The target was a bacterial protein of the PqqD family. Its binding site lay mostly along beta strands and the adjoining loops, and the binder was a helical miniprotein of 92 residues.

Target sequence: MAPSQVVVAASEQISCDLGGEEVILDLSTGVYYGLNPVGSRIWTLIQSPHPVQNIIDVLLSEYDVDRDECAREVFSFLSDLTERGLIKIES

Starting binder: SLKEEIIKKGKKDIEENKEEYKELMENYDEEKYHFKLIPSDSSEENARIIGIVLILADKYLLGILLEGLLSKEDLKEIMKAYYEAAKELINQ

Structure prediction before any mutation:
């Protein structure tokens, strides 16, 4: 996964914010997922298409975190969502 | 309404089975309940509350949702109602 790739949430899901954390229902599989607060912030951003680099930049502006570690964690999280079919890569 | 009936069923389930729900997250089995948690720095309390919400949703909501009988907005309202009821239980 590369910083220039554009990601967006797949269209077959419903999500709901519960106590500051998102819960996702995948309508195609009937599987529920829960996200922590940082994952929930990323999920909110990708409800519209976002380049991965823009996601990283937003998190760096909102959290006091190391750039390289933030990038690594964002790539890992988005790759996991891609493998689960919760997001898709548009470019 | 169907939304109100589903909310009532979940709340009644919590009220009648308080002890079972309070102990649920120690025996959580991701494969059994059709949901997955992505481990993180979530508070242990909120994770327990959400776990209860997901179990109630699997029991009373999933089949109705798959039949197209509820709107996305109704689903959100039901899940928030379950969240509040589960939060009250955990905080007792």
């Amino acid at each position: 996964m590369a910083p220039s790739q554009v990601v967006v949430a797949a269209s077959e899901q419903i999500s709901c914010d519960l106590g500051g954390e998102e819960v996702i229902l995948d309508l195609s599989t009937g599987v529920y997922y829960g996200l922590n607060p940082v994952g929930s912030r990323i999920w909110t951003l990708i409800q519209s298409p976002h380049p991965v680099q823009n996601i990283i930049d937003v998190l760096l502006s909102e959290y006091d975190v190391d750039r390289d570690e933030c990038a690594r964690e964002v790539f890992s999280f988005l790759s996991d969502l891609t493998e689960r079919g919760l997001i898709k890569i548009e470019s | 309404s169907l939304k109100e009936e589903i909310i009532k069923k979940g709340k009644k389930d919590i009220e009648e089975n308080k002890e079972e729900y309070k102990e649920l997250m120690e025996n959580y089995d991701e494969e059994k309940y059709h949901f997955k948690l992505i481990p993180s720095d979530s508070s242990e309390e909120n994770a327990r509350i959400i776990g209860i919400v997901l179990i109630l949703a699997d029991k009373y909501l999933l089949g109705i949702l798959l039949e197209g009988l509820l709107s996305k907005e109704d689903l959100k309202e039901i899940m928030k109602a379950y969240y509040e009821a589960a939060k009250e239980l955990i905080n007792q």

At the start, the binder's third helix placed Asn46 in a hydrogen bond with target Glu21, Ile50 against target Leu18 and Val23, and Leu54 and Ala57 against target Tyr32. The fourth helix ran from Lys72, on target Ile14, to Tyr83, on target Leu18 and Gly19. All structures and outcomes here were predicted by a model, and none was checked in the laboratory. Every substitution was in the binder, and each design was built on the running best and compared with it.

The first design, Glu23→Lys + Ser40→Lys, left the modelled interaction about the same. Position 23 sat in the second helix and position 40 in a loop, and neither held a lasting contact with the target before or after. The added positive charge apparently had little to act on, and the starting binder remained the running best.

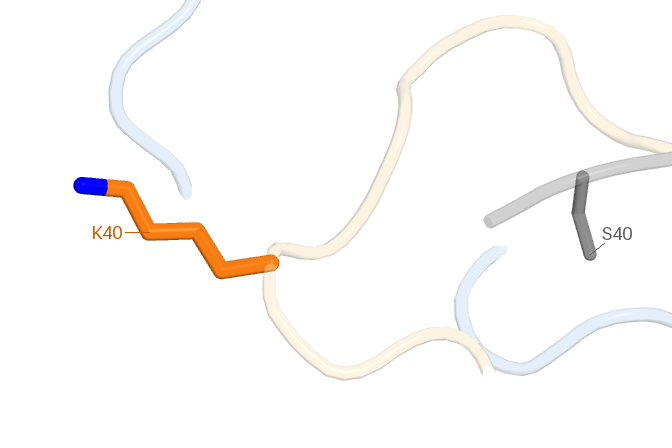
Ser40→Lys, with the old side chain gray and the new one orange; target residues are blue in close-ups, but none is near enough to draw here. The close-ups each come from a single predicted structure, whose polar contacts are dashed; the text counts only contacts that most of the models share.

Lys36→Phe + Ile50→Phe was far less likely to bind, by the model. Loop residue Lys36 had been free of the target, whereas Ile50 had fitted against target Leu18 and Val23. The variant could not be placed reliably. A rigid ring may have been too bulky at position 50, although the loop substitution could also have contributed.

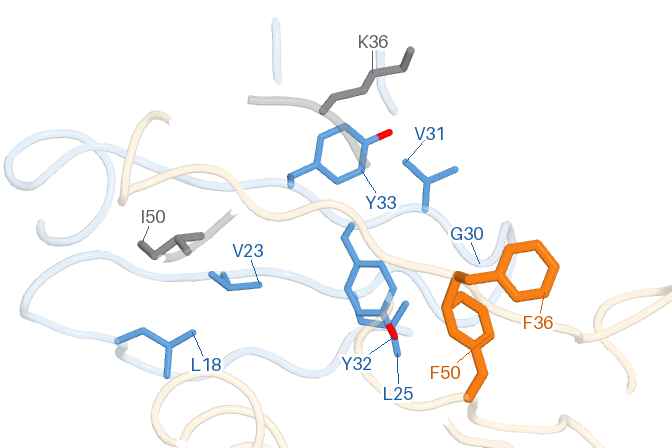
Lys36→Phe + Ile50→Phe laid onto the earlier pose, with target Leu18, Val23, Leu25 and Tyr32 among the residues drawn.

Lys72→Arg + Tyr83→Arg was computed to be strongly unfavorable. These fourth-helix positions had rested on target Ile14 and on target Leu18 and Gly19, respectively, and now no dependable arrangement emerged. Trading an aromatic ring for a charge beside a leucine seemed the harsher change, but the two effects could not be separated.

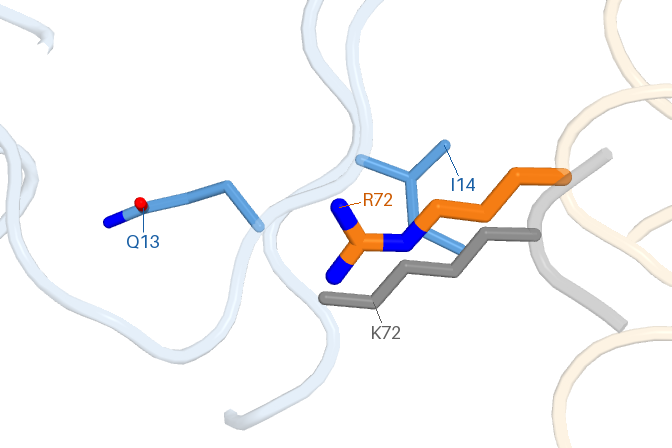
Lys72→Arg beside target Gln13 and Ile14.

With Lys36→Arg + Ser40→Ala, the score was essentially unchanged. Both loop positions went from having no steady partner to grazing the target, Arg36 at Asn36 and Ala40 at Val38, while binder Leu65 lost target Leu27. Such peripheral shifts seemed to count for little.

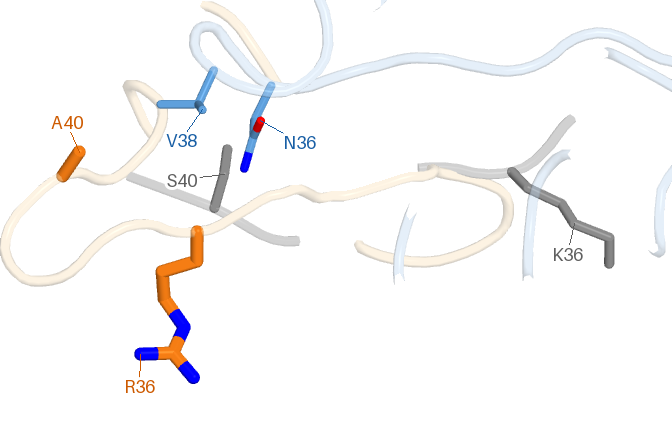
Lys36→Arg + Ser40→Ala near target Asn36 and Val38, with the old binder laid onto the new pose.

Ser43→Thr + Ala57→Gln made the modelled interaction much weaker. Ser43, in a loop, had only brushed target Glu21, while Ala57 had sat directly against target Tyr32. The new complex was too uncertain to read, but a long, polar glutamine plausibly fitted poorly where a methyl group had met the ring.

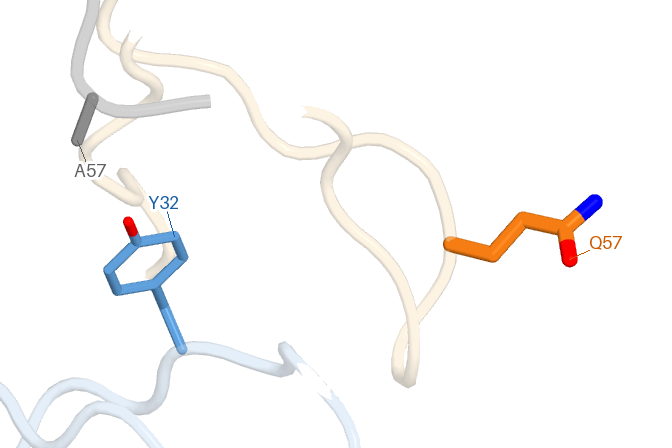
Ala57→Gln laid onto the earlier pose, beside target Tyr32.

Met79→Trp + Tyr83→Ser, both in the fourth helix, was inferior by the score. Methionine had touched target Val23, and tryptophan also reached target Ser15, Cys16, Leu18, Leu25 and Tyr32. However, Ser83 gave up the tyrosine's contacts, binder Ile50 lost target Leu18, and binder Leu65 lost target Leu25 and Leu27. One residue's wider reach apparently did not repay the packing lost around it.

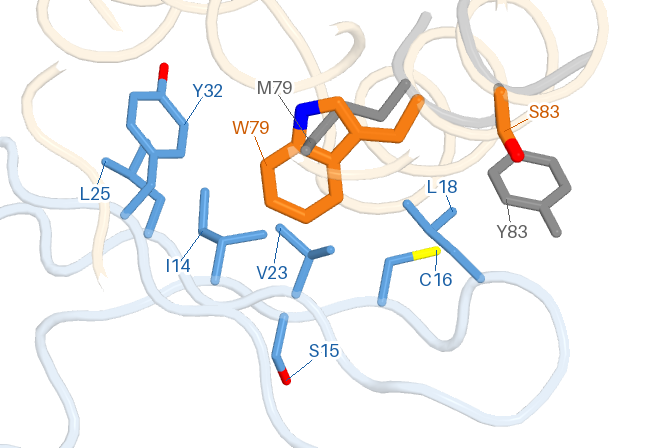
Met79→Trp + Tyr83→Ser, with target residues including Cys16, Leu18, Val23 and Tyr32.

By the model, Asn46→Tyr + Lys76→Tyr was less likely to bind. Asn46 had hydrogen-bonded to target Glu21, and Lys76, in the fourth helix, had leaned on target Cys16. Large rings might have disturbed either contact, but there was no trustworthy placement to show it.

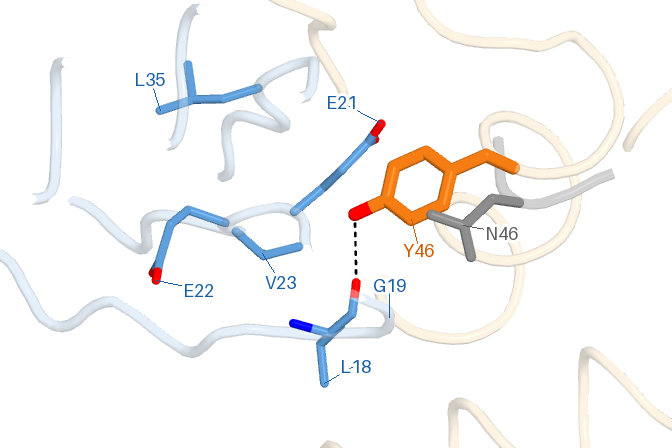
Asn46→Tyr, with target residues including Leu18, Gly19 and Glu21.

Lys72→Met + Lys76→Ser weakened the modelled interaction. Methionine preserved the packing on target Ile14, but the short serine scarcely reached target Cys16, which binder Lys80 also lost. Although binder Met79 gained target Leu18, the thinner cover over the cysteine, or the removal of positive charge, may have mattered more.

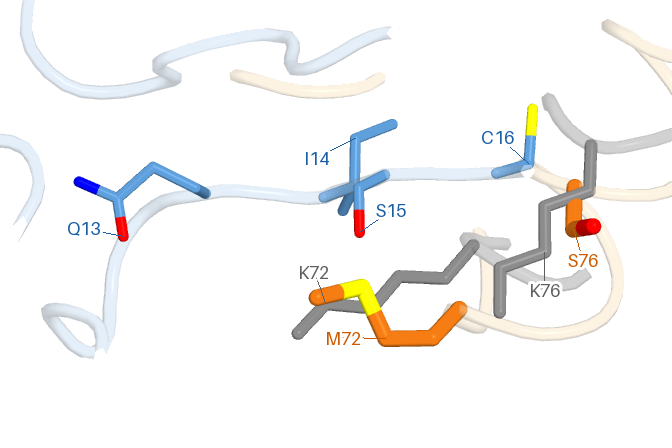
Lys72→Met + Lys76→Ser along target Gln13, Ile14, Ser15 and Cys16.

Phe35→Val + Leu37→Phe was computed to be neutral. Neither loop position had engaged the target steadily. Now Val35 formed a backbone hydrogen bond with target Gly34 and met target Leu35 and Phe77, while Phe37 lay among target Val38, Ile42, Leu59, Glu73 and Val74. The contacts did not explain why this brought no benefit.

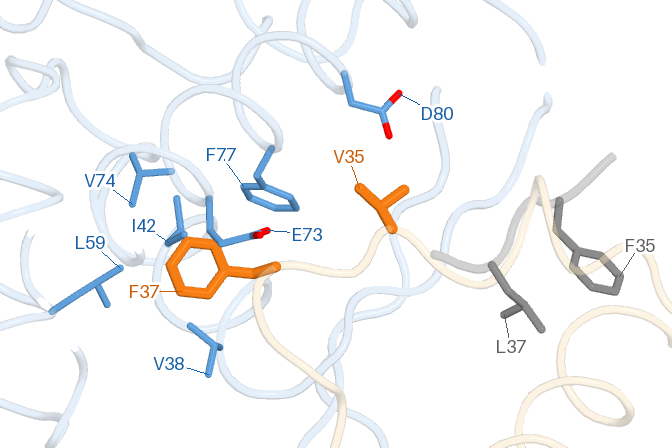
Phe35→Val + Leu37→Phe near target Val38, Ile42, Val74 and Phe77, with the old binder superimposed on the new pose.

His34→Asp + Ser40→Lys was about as likely to bind as the running best, by the model. Loop position 34 stayed clear of the target with either side chain, and Lys40 merely skimmed target Asn36. No substitution had been kept up to this point.

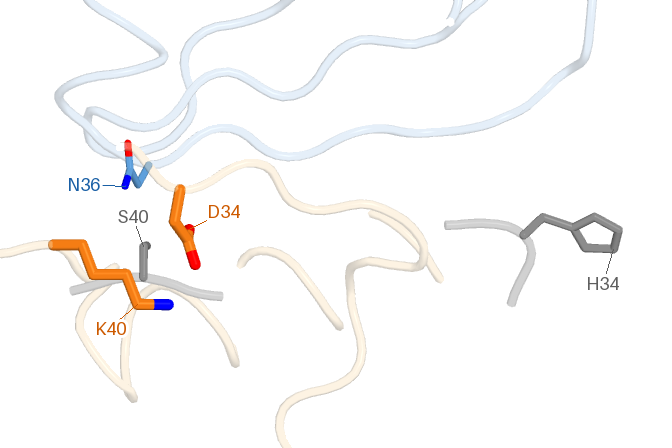
His34→Asp + Ser40→Lys and target Asn36, with the old binder laid onto the new pose.

With Glu30→Phe + Leu54→Ile, the modelled interaction got stronger. Phe30 brought a previously unengaged loop position against target Gly34, and Ile54 retained target Tyr32 while adding target Val23. Elsewhere, binder Lys72 gained a hydrogen bond to the backbone of target Ser11 and binder Met79 reached target Cys16, though binder Leu65 lost target Leu25. Isoleucine branches nearer the backbone than leucine and may have suited this nonpolar patch, but either substitution could have been responsible. This design became the running best.

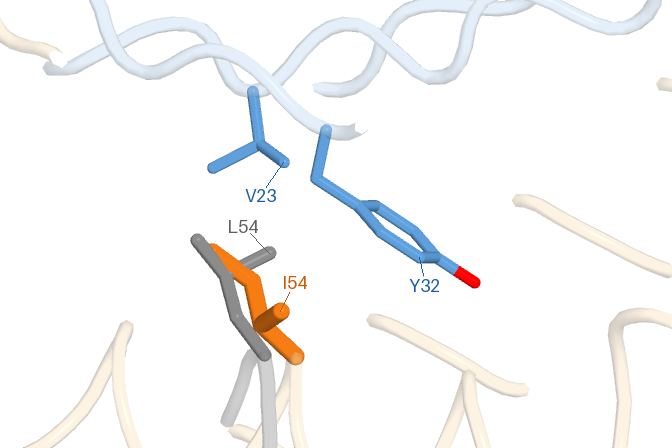
Leu54→Ile beside target Val23 and Tyr32.

Lys36→Tyr + Asn46→Glu was far inferior by the score. Position 36 exchanged a faint contact with target Glu73 for packing on target Leu35, Phe77, Asp80 and Leu81, with a hydrogen bond to that aspartate. Asn46, however, had hydrogen-bonded to target Glu21 and to the backbone of target Leu18 and Gly19. Glutamate lost those bonds and put its negative charge beside target Glu21, a likely source of repulsion. The recently gained contacts of binder Phe30 and Lys72 also disappeared.

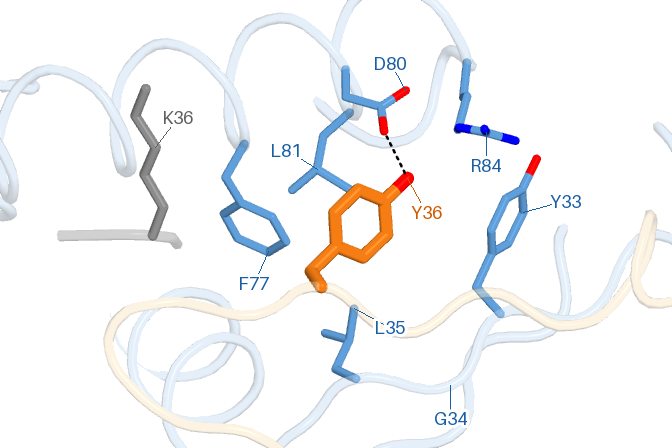
Lys36→Tyr near target Leu35, Phe77, Asp80 and Leu81, with the old binder superimposed on the new pose.

Ile38→Met + Leu66→Phe made no appreciable difference to the modelled interaction. In the loop, methionine kept isoleucine's contacts with target Val38 and Tyr63 and added target Val65. In the third helix, position 66 lost its slight touch on target Leu27, and binder Leu62 and Leu65 came off target Leu25 and Ile14, respectively. Gains and losses may have cancelled, and the pair was not kept.

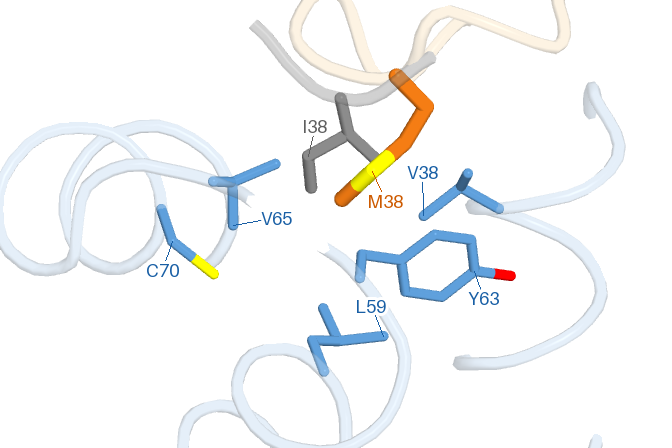
Ile38→Met, with target residues including Val38, Tyr63 and Val65.

Ile38→Leu + Leu61→Ala was computed to be favorable and became the running best. The contacts offered no explanation. Leu38 lacked isoleucine's packing on target Val38 and Tyr63, and position 61, in the third helix, had no steady target partner in either form. Binder Asn46, Leu65 and Met79 even lost their respective contacts with target Gly19, Leu27 and Cys16.

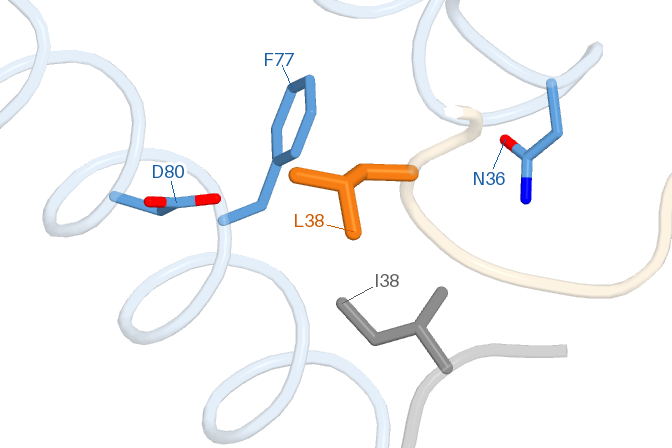
Ile38→Leu and target Asn36, Phe77 and Asp80, with the old binder laid onto the new pose.

The modelled interaction got weaker with Leu38→His + Ile50→Trp. Position 38 remained off the target. Tryptophan kept isoleucine's partners, target Leu18 and Val23, hydrogen-bonded to that leucine's backbone, and spread onto target Glu21, Glu22 and Gly34. Meanwhile binder Ser42 lost its hydrogen bond to target Glu21, and binder Val53 and Ile54 lost target Leu18 and Val23, respectively. The ring may have crowded out its neighbors, which would also fit the earlier phenylalanine result.

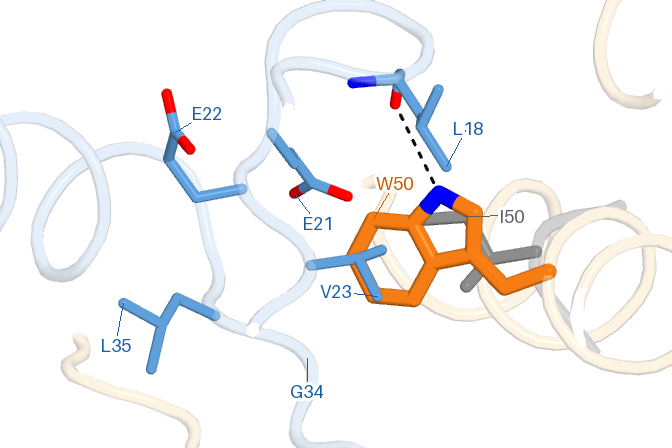
Ile50→Trp, with target residues including Leu18, Glu21, Glu22 and Val23.

Ala57→Val + Lys76→Arg was superior by the score and was carried forward. Alanine had only lightly touched target Tyr32 in the running best, whereas valine packed against it. Arg76 gave up lysine's contact with target Ile14, kept target Cys16 and hydrogen-bonded to the backbone of target Ser15. Binder Met79 also gained target Cys16 and Leu18. A little more nonpolar bulk and a hydrogen-bond donor reaching the strand were both plausible contributors.

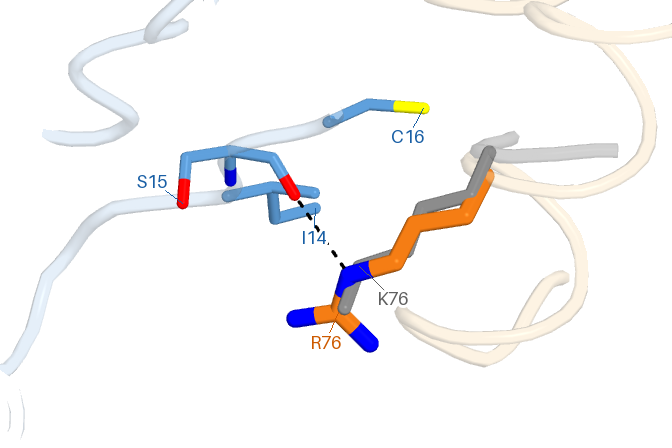
Lys76→Arg beside target Ile14, Ser15 and Cys16.

That design was the best overall and, by the model, far more likely to bind than the start. It carried Glu30→Phe + Ile38→Leu + Leu54→Ile + Ala57→Val + Leu61→Ala + Lys76→Arg, and its interface was predicted with confidence.

Final binder: SLKEEIIKKGKKDIEENKEEYKELMENYDFEKYHFKLLPSDSSEENARIIGIVIILVDKYALGILLEGLLSKEDLREIMKAYYEAAKELINQ

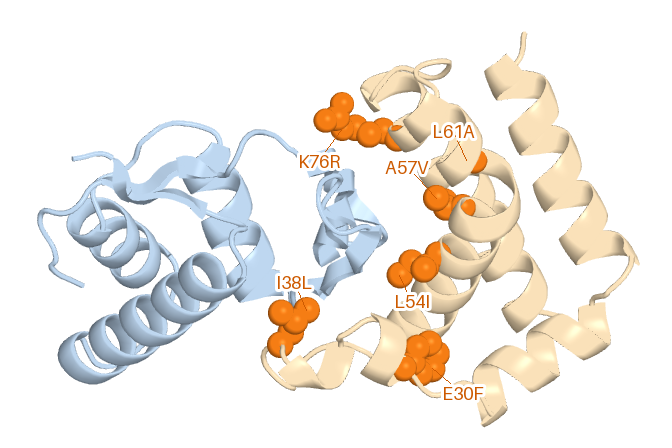
The final complex, with the target pale blue, the binder pale orange and the side chains that differ from the start as orange spheres.

So what did this target want? Because substitutions came in pairs, each preference remained an inference. The predictions favored a center of moderately sized nonpolar side chains: binder Ile50 on target Leu18 and Val23, binder Ile54 and Val57 on target Tyr32, and binder Met79 across target Cys16, Leu18 and Val23. Around it, binder Leu65 and Leu75 covered target Ile14, and the ring of binder Tyr83 covered target Leu18 and Gly19.

They also favored well-placed hydrogen bonds. The neutral amide of binder Asn46 engaged target Glu21 and the backbone of target Leu18, while binder Ser42 and Asp58 bonded to target Glu21 and Tyr32, respectively. Long, basic side chains at binder positions 72 and 76 combined packing with bonds to the target backbone at Ser11, Gln13 and Ser15.

The predictions went against designs with aromatic bulk at binder positions 46, 50, 76 or 79, negative charge at 46, glutamine at 57 or serine at 76, and against those that replaced Lys72 or Tyr83. Extra loop contacts alone brought no predicted gain. Above all, the model favored side chains that fitted the target's strands while leaving their neighbors' contacts intact.